# Matching side chains to a mixed strand surface: a DUF4625 minibinder, round by round

The difficulty with this site is that it is neither greasy nor polar. The target, a DUF4625 domain-containing protein from Flavobacteriales, presents a face built mostly of strands. Met136, Met148 and Trp145 offer hydrophobic surface, but His74, His134, Asn72, Thr104 and Gln138 sit among them, and the backbone around Gly144 is open to hydrogen bonding. A binder has to satisfy both characters at once.

The structures and outcomes below are all computed, not measured, so experiments could disagree with them.

Target sequence: MKKLFFFTLIISLTIQSCSNDDSSEKDTTKPEINLTIADAFPTSCSSISKGSTIPFKALFTDNQELGAYSINIHNNFDHHSHDTEVDACNLDAIKDAVNPWILTLTYSIPENTKEFISEQQILVPTDIDTGDYHFMIQLTDAEGWATMKGINIKITE

Starting minibinder: DEEEEEEVRQILKEVRQFKEEGYSPYEIMFFVRFQIRYMARRKGRRIRRIAIIIVAIVFYEFLRD

Computed backbone of the complex, before any changes:
Amino acid sequence: MKKLFFFTLIISLTIQSCSNDDSSEKDTTKPEINLTIADAFPTSCSSISKGSTIPFKALFTDNQELGAYSINIHNNFDHHSHDTEVDACNLDAIKDAVNPWILTLTYSIPENTKEFISEQQILVPTDIDTGDYHFMIQLTDAEGWATMKGINIKITE
Amino acid sequence: DEEEEEEVRQILKEVRQFKEEGYSPYEIMFFVRFQIRYMARRKGRRIRRIAIIIVAIVFYEFLRD
């Protein structure tokens, strides 16, 4: 049971009329994260040195309007593998974290944008554990519908 | 109301899809929080109710076998 990590109390049972109006005709089509463009990074199983800079690059598209995106990086030392990744990554032996890198960055996308190439330079700290990490990209459209992709990476000396 | 219920259903559908794709509960909760925060900025006062409902359903899905 993994309840404590995601444990949220749902005590509030509030019945309240919302007065939102006619803005609900937008479709629910999710935006897309495209990692196949030239120089897209990271790639699956990338090795990235401590103290280096990640040249993040990806293409985001939506059929109407993009909203925002987020990058999350966290350790995967317990091998909580993720089925959308290639199984060929050579994971390190399972270990306990001592000083793992945990990072979340959030960015907005300009209004009225349907296609956006994000380029971000992300500095890798020098005082973190090496090992297996997940690089997560989260993207929403202007209506709030979202998609996510995770990429296995390895942080090395 | 009906708009809230539809939004909750769509988000729950996305959560179920991510579970089938093998995302961890930790990763799915980051996704849900990101989506809720963005919708709260866009819709303001109403999204607070919908955020509570979404979190409840995600919690229920992870406790359900």

The binder is a 65-residue, three-helix protein. Helix 2 makes most of the modelled contacts, helix 1 reaches Trp145 and Lys30, and a loop joins the two. Each round edits the best design so far, which I'll call the template.

## Mid-helix 2 and the far helix

Round 1 is F31M, in the middle of helix 2. Our model suggests that F31M does not affect recognition of the target, so the template keeps Phe31. That Phe packs against the target's Ala146, Thr147 and Met148. Met31 holds all three and adds Gln138, though the pose shifts. Presumably one mid-sized hydrophobic side chain substitutes well for another here.

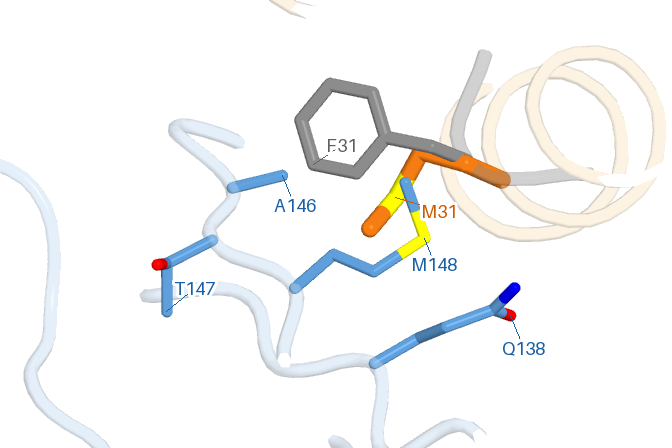
Close-up of F31M, with the old side chain in gray, the new one in orange and the target's Gln138, Ala146, Thr147 and Met148 in blue. Only one of the repeated predictions is pictured each time, with dashes for its possible hydrogen bonds; some don't hold up in repeat predictions, and the text doesn't count them.

Round 2 moves to helix 3. Flagging A56L — probably indistinguishable from the template, which stays as it was. Neither Ala56 nor Leu56 has a steady contact with the target, which probably explains the flat result. The binder's Tyr38 does lose its hydrogen bond to the backbone of the target's Ala142, without visible cost.

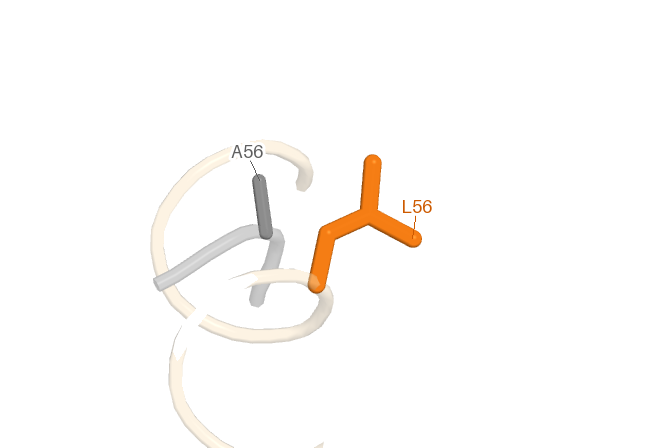
Close-up of A56L, with the old binder laid onto the new pose and no target residue close enough to be drawn.

Round 3 is E27T, on helix 2. Per the model, E27T probably impairs recognition of the target, and severely; Glu27 stays. In the template, Glu27 hydrogen-bonds to the target's His74 and His134 and packs on His74 and Met136. With Thr27 the model cannot settle on a placement. A likely reason is that Thr is shorter and has no negative charge to offer the two histidines.

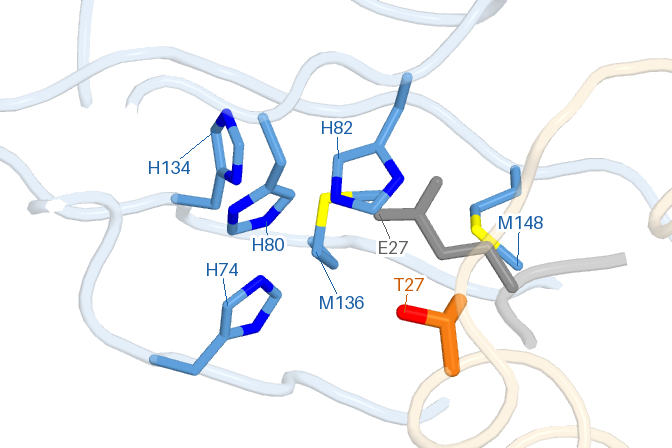
Close-up of E27T, with the target's His74, His80, His82, His134, Met136 and Met148.

Round 4 returns to position 31 with F31Y. Our model suggests that F31Y leaves recognition about where it was, and the template is unchanged. Tyr31 keeps Ala146 and Met148, gives up Thr147 and picks up Gln138. The pose shifts, and elsewhere the binder's Glu14 forms a salt bridge with the target's Lys30 while Tyr26 reaches Asn72. Tyr is only slightly larger than Phe, so the pocket probably absorbs the change.

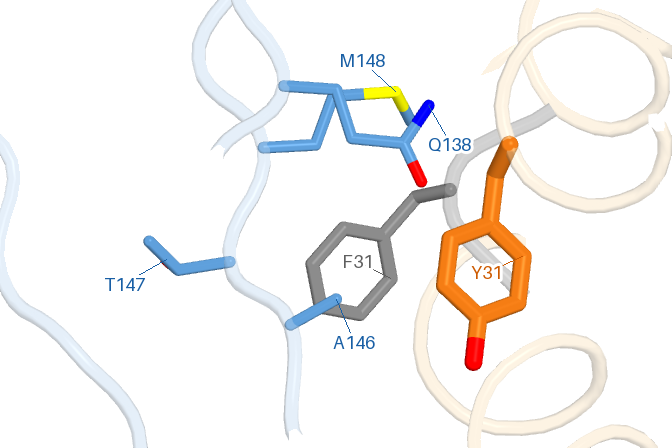
Close-up of F31Y, with the target's Gln138, Ala146, Thr147 and Met148.

## The loop, and positions off the interface

Round 5 edits the loop between helices 1 and 2. Flagging Y23V — probably looser than the template, which keeps its Tyr. Tyr23 packs on the target's Met136 and Met148 and hydrogen-bonds to the backbone of Met148 and Gly150. Val23 yields no pose the model trusts. Val is much smaller and has no ring, so it probably covers the two methionines poorly.

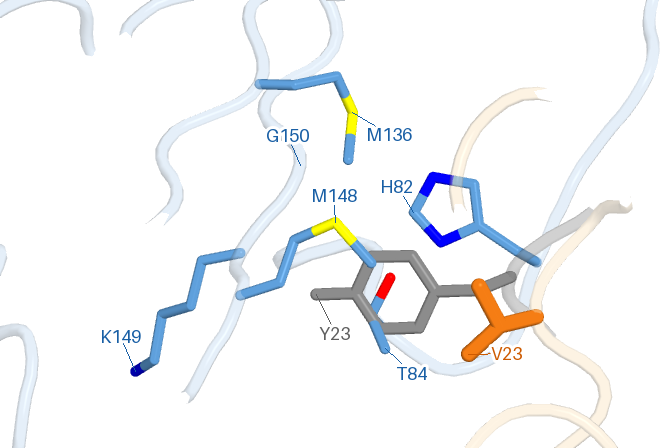
Close-up of Y23V, with the target's His82, Thr84, Met136, Met148, Lys149 and Gly150.

Round 6 is F59W, on helix 3. Per the model, F59W probably leaves recognition of the target intact, and Phe59 remains. Neither side chain steadily touches the target. Tyr26 gains a hydrogen bond to the target's Asn72 and Arg42 packs on Ala142, but these extras don't register in the outcome.

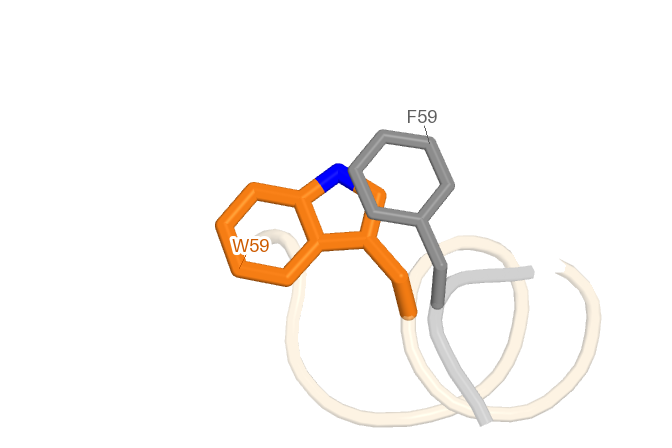
Close-up of F59W, with the old binder laid onto the new pose and no target residue close enough to be drawn.

Round 7 is E27F, back at the histidine pair. Our model suggests that E27F strongly hinders recognition of the target, so Glu27 stays again. The hydrogen bonds to His74 and His134 have no counterpart in Phe, and no reliable pose emerges. Phe is bigger than Thr but equally uncharged, which suggests that bulk alone cannot replace what Glu provides.

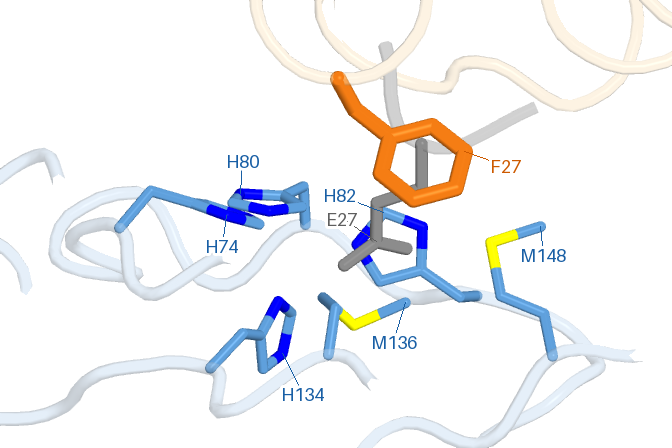
Close-up of E27F, with the target's His74, His80, His82, His134, Met136 and Met148.

Round 8 is R46S, in the loop between helices 2 and 3. Flagging R46S — probably indistinguishable from the template, which is kept. Neither Arg46 nor Ser46 holds a steady target contact, so removing the positive charge probably matters little. Tyr26 gains a hydrogen bond to Asn72, while Tyr38 loses its bond to the backbone of Ala142.

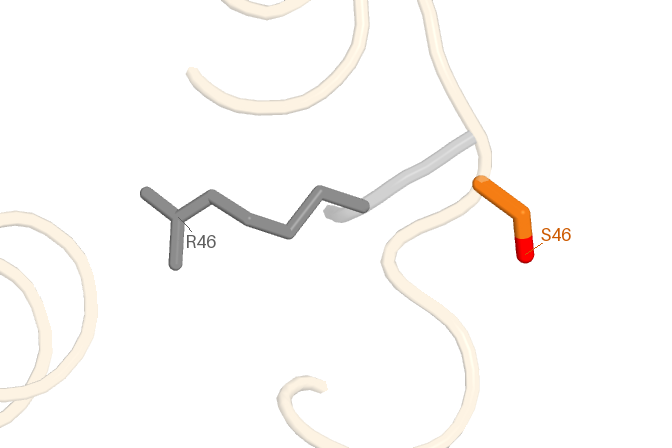
Close-up of R46S, with the old binder laid onto the new pose and no target residue close enough to be drawn.

## Helix 1 and the far end of helix 2

Round 9 is F18Y, on helix 1. Per the model, F18Y probably leaves recognition of the target intact; the template still carries Phe18. Phe18 packs on the target's Thr147 and Met148. Tyr18 keeps Met148 and adds a hydrogen bond to its backbone, but loses Thr147, and the pose shifts. The polar gain and the lost packing may roughly cancel.

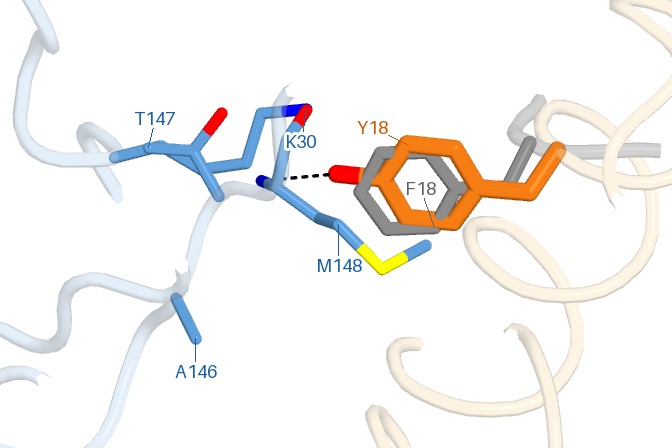
Close-up of F18Y, with the target's Lys30, Ala146, Thr147 and Met148.

Round 10 is Y38N, toward the end of helix 2. Our model suggests that Y38N enhances recognition of the target, and it becomes the new template. On paper this looks odd. Tyr38 packs on the target's Gly67, Ala68, Thr140, Ala142 and Gly144 and hydrogen-bonds to the backbone of Ala142; Asn38 keeps only Thr140. The pose shifts, Arg37 gains a hydrogen bond to Thr106, and Arg42 loses its bond to the Ala142 backbone. The contacts don't account for the improvement.

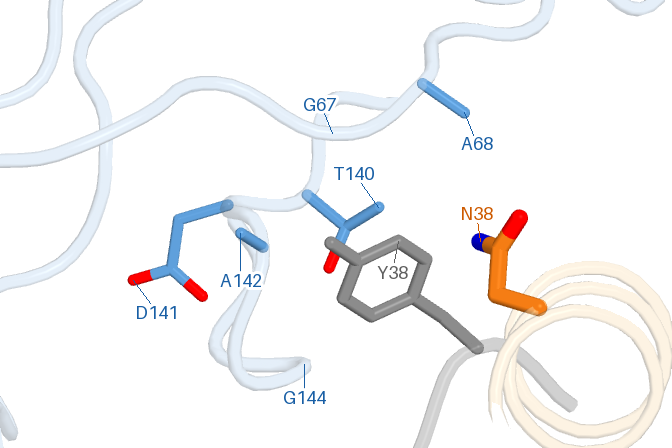
Close-up of Y38N, with the target's Gly67, Ala68, Thr140, Asp141, Ala142 and Gly144.

Round 11 is F31S, now alongside Asn38. Flagging F31S — probably far looser than the template, so Phe31 stays. Phe31 here packs on the target's Ala146 and Met148. Ser31 keeps Met148 and hydrogen-bonds to Gln138, but Gln10 and Gln35 both lose their hydrogen bonds to the Gly144 backbone, and Arg37 loses Thr106. Ser is probably too small and polar to fill the space that Phe, Met and Tyr can.

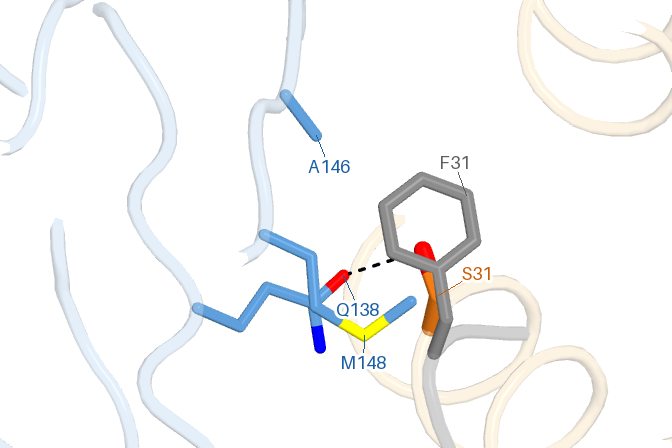
Close-up of F31S, with the target's Gln138, Ala146 and Met148.

Round 12 is E21W, at the end of helix 1. Per the model, E21W probably impairs recognition of the target by a wide margin, and Glu21 is retained. Glu21 makes only marginal contact with the target's Asp83 and Thr84, and the Trp21 variant has no dependable pose. So small a contact doesn't explain so large a loss.

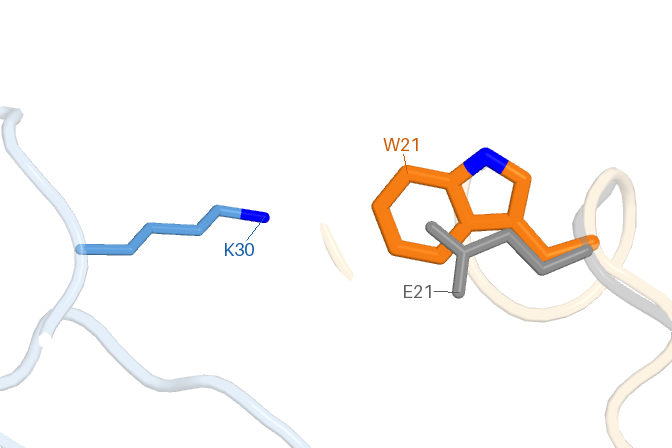
Close-up of E21W, with the variant laid onto the earlier design's pose and the target's Lys30 drawn.

## Helix 2 across the strands

Round 13 is E27W. Our model suggests that E27W greatly hinders recognition of the target, and the template holds on to Glu27. As with Thr and Phe, the placement becomes unreliable. Trp is large and aromatic but carries no negative charge for His74 and His134, the probable shortcoming.

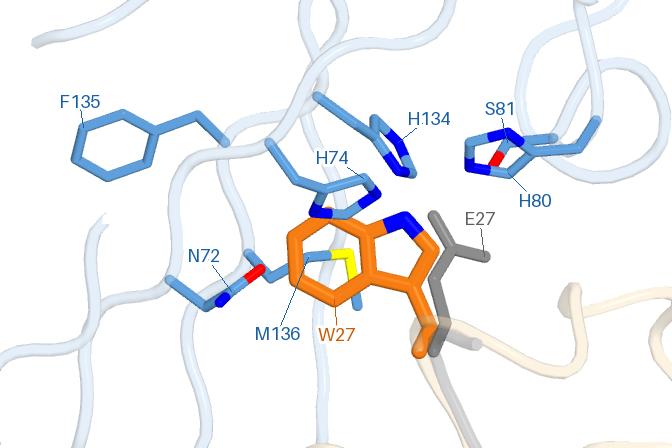
Close-up of E27W, with the variant laid onto the earlier design's pose and the target's Asn72, His74, His80, Ser81, His134, Phe135 and Met136.

Round 14 is F30N, next door to Phe31. Flagging F30N — probably tighter than the template, and it is carried forward with Asn38. Phe30 packs on the target's Asn72 and Thr104. Asn30 still packs on Asn72 and now hydrogen-bonds to Thr104 and Gln138, while Arg37 packs on Thr106. With polar neighbors like these, a polar side chain is probably the better match.

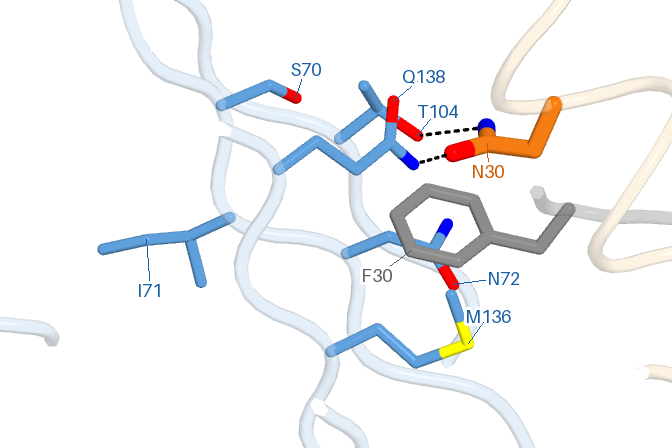
Close-up of F30N, with the target's Ser70, Ile71, Asn72, Thr104, Met136 and Gln138.

Round 15 is F31W. Per the model, F31W probably impairs recognition of the target, again by a lot, so Phe31 stays. Trp31 keeps Gln138, Ala146 and Met148 and even adds Thr147. But the pose shifts, and helix 1 pays: Gln10 no longer packs on Gly144, and Glu14 loses both Trp145 and its hydrogen bond to the Ala146 backbone. New contacts from Tyr26, Asn38 and Arg42 don't compensate. Trp is probably too big for this spot.

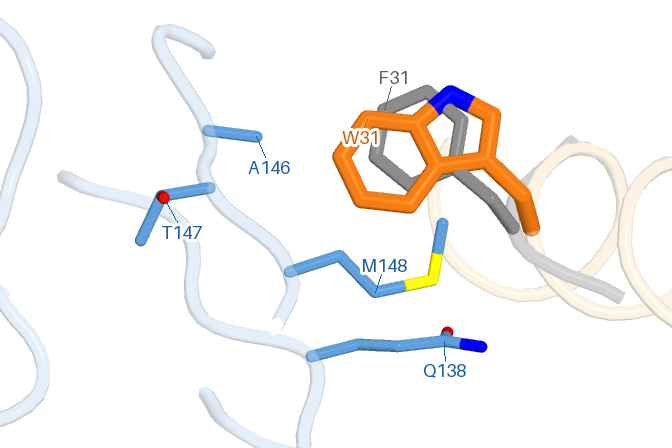
Close-up of F31W, with the target's Gln138, Ala146, Thr147 and Met148.

## The loop and the polar side of helix 2

Round 16 is Y23F. Our model suggests that Y23F enhances recognition of the target, and Phe23 joins the template. Tyr23 packs on the target's Met136 and Met148 and hydrogen-bonds to the Met148 backbone. Phe23 gives up that bond, keeps both methionines and adds His82. The ring probably matters more here than the hydroxyl.

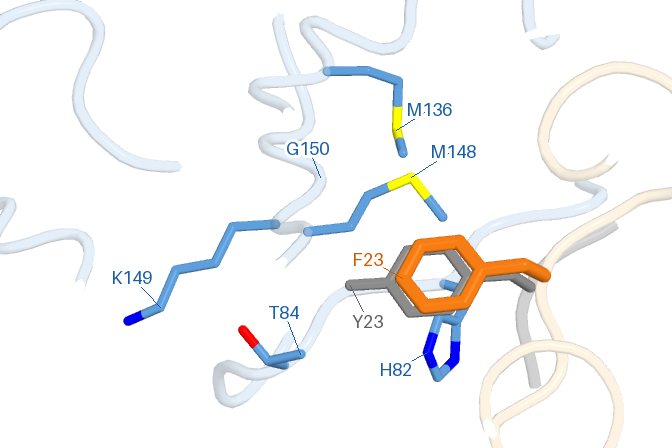
Close-up of Y23F, with the target's His82, Thr84, Met136, Met148, Lys149 and Gly150.

Round 17 is E27Q, the closest mimic of Glu tried at this position. Flagging E27Q — probably far looser than the template, which keeps Glu27. Gln is nearly the same size and can still hydrogen-bond, yet the model finds no convincing pose. What it lacks is the negative charge, which is probably what the histidines favor.

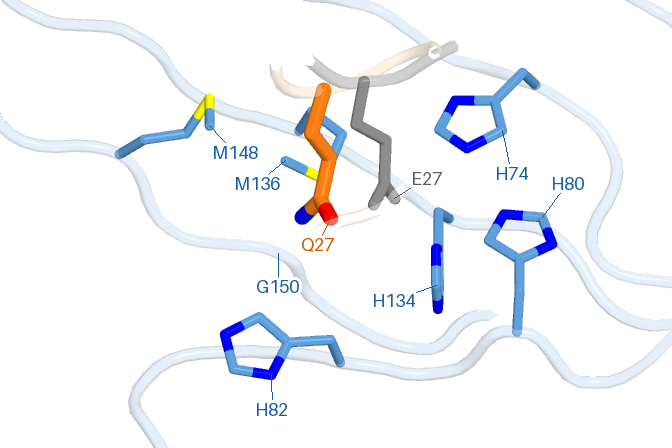
Close-up of E27Q, with the variant laid onto the earlier design's pose and the target's His74, His80, His82, His134, Met136, Met148 and Gly150.

Round 18 is R37M, on helix 2. Per the model, R37M probably leaves recognition of the target intact, and Arg37 stays. Both side chains pack on the target's Thr106, so the positive charge seems dispensable.

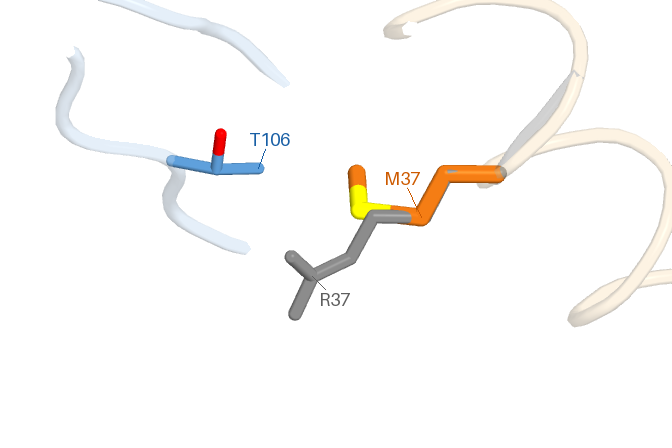
Close-up of R37M, with the old binder laid onto the new pose and the target's Thr106 drawn.

Round 19 is Q35K, also on helix 2. Our model suggests that Q35K severely hinders recognition of the target, so Gln35 remains. Lys35 keeps the hydrogen bond to the Gly144 backbone. The losses are on helix 1, where Gln10 drops its bond to the Glu143 backbone and Lys13 and Glu14 stop packing on Trp145. Lys is longer and charged, which may disturb this tight region.

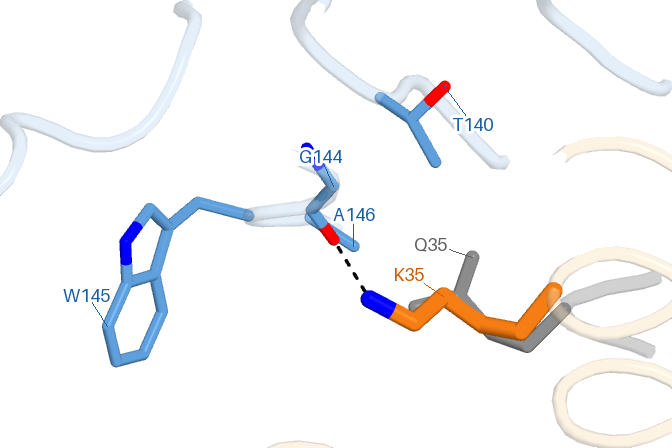
Close-up of Q35K, with the target's Thr140, Gly144, Trp145 and Ala146.

The best design overall is therefore the template from round 16, carrying Y38N, F30N and Y23F. It is predicted to be far better than the start.

Final sequence: DEEEEEEVRQILKEVRQFKEEGFSPYEIMNFVRFQIRNMARRKGRRIRRIAIIIVAIVFYEFLRD

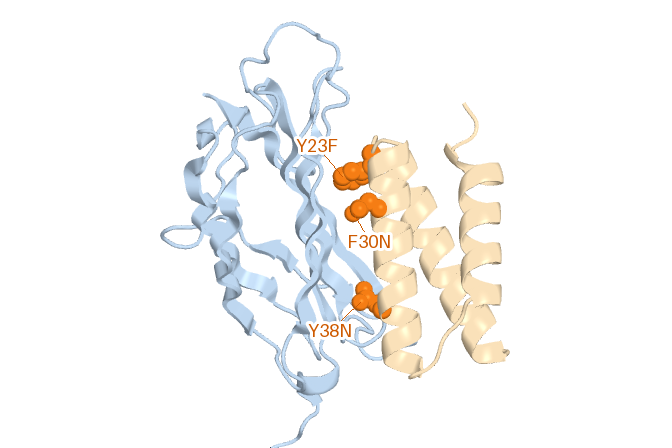
The whole final complex, with the target in pale blue, the binder in pale orange and the side chains that differ from the start as orange spheres.

## What this target wants from a binder

The predictions favor a negative charge facing His74 and His134. Glu27 is the clearest case: Thr, Phe, Trp and Gln all fail badly there, and Gln comes closest to isolating charge as the reason.

Beside it, position 31 favors a mid-sized, largely hydrophobic side chain against Ala146 and Met148. Phe, Met and Tyr look equivalent, while Ser and Trp fall far behind, though those two were tried in later templates. Position 23 favors an aromatic ring over Met136 and Met148, with Phe ahead of Tyr and Val worse than Tyr.

Position 30 favors polar Asn near Asn72, Thr104 and Gln138. Asn also beats Tyr at position 38, but treat that as an observation without a mechanism. Gln35 is best left alone, since Lys there coincides with lost contacts around Trp145.

Positions 18 and 37 tolerate the one swap each received, and edits at 46, 56 and 59, away from the target, change little. Distance from the main contacts is no guarantee, though, as E21W shows. Phe34 and the helix 1 residues around Trp145 make many modelled contacts but were never edited, so their importance remains an expectation.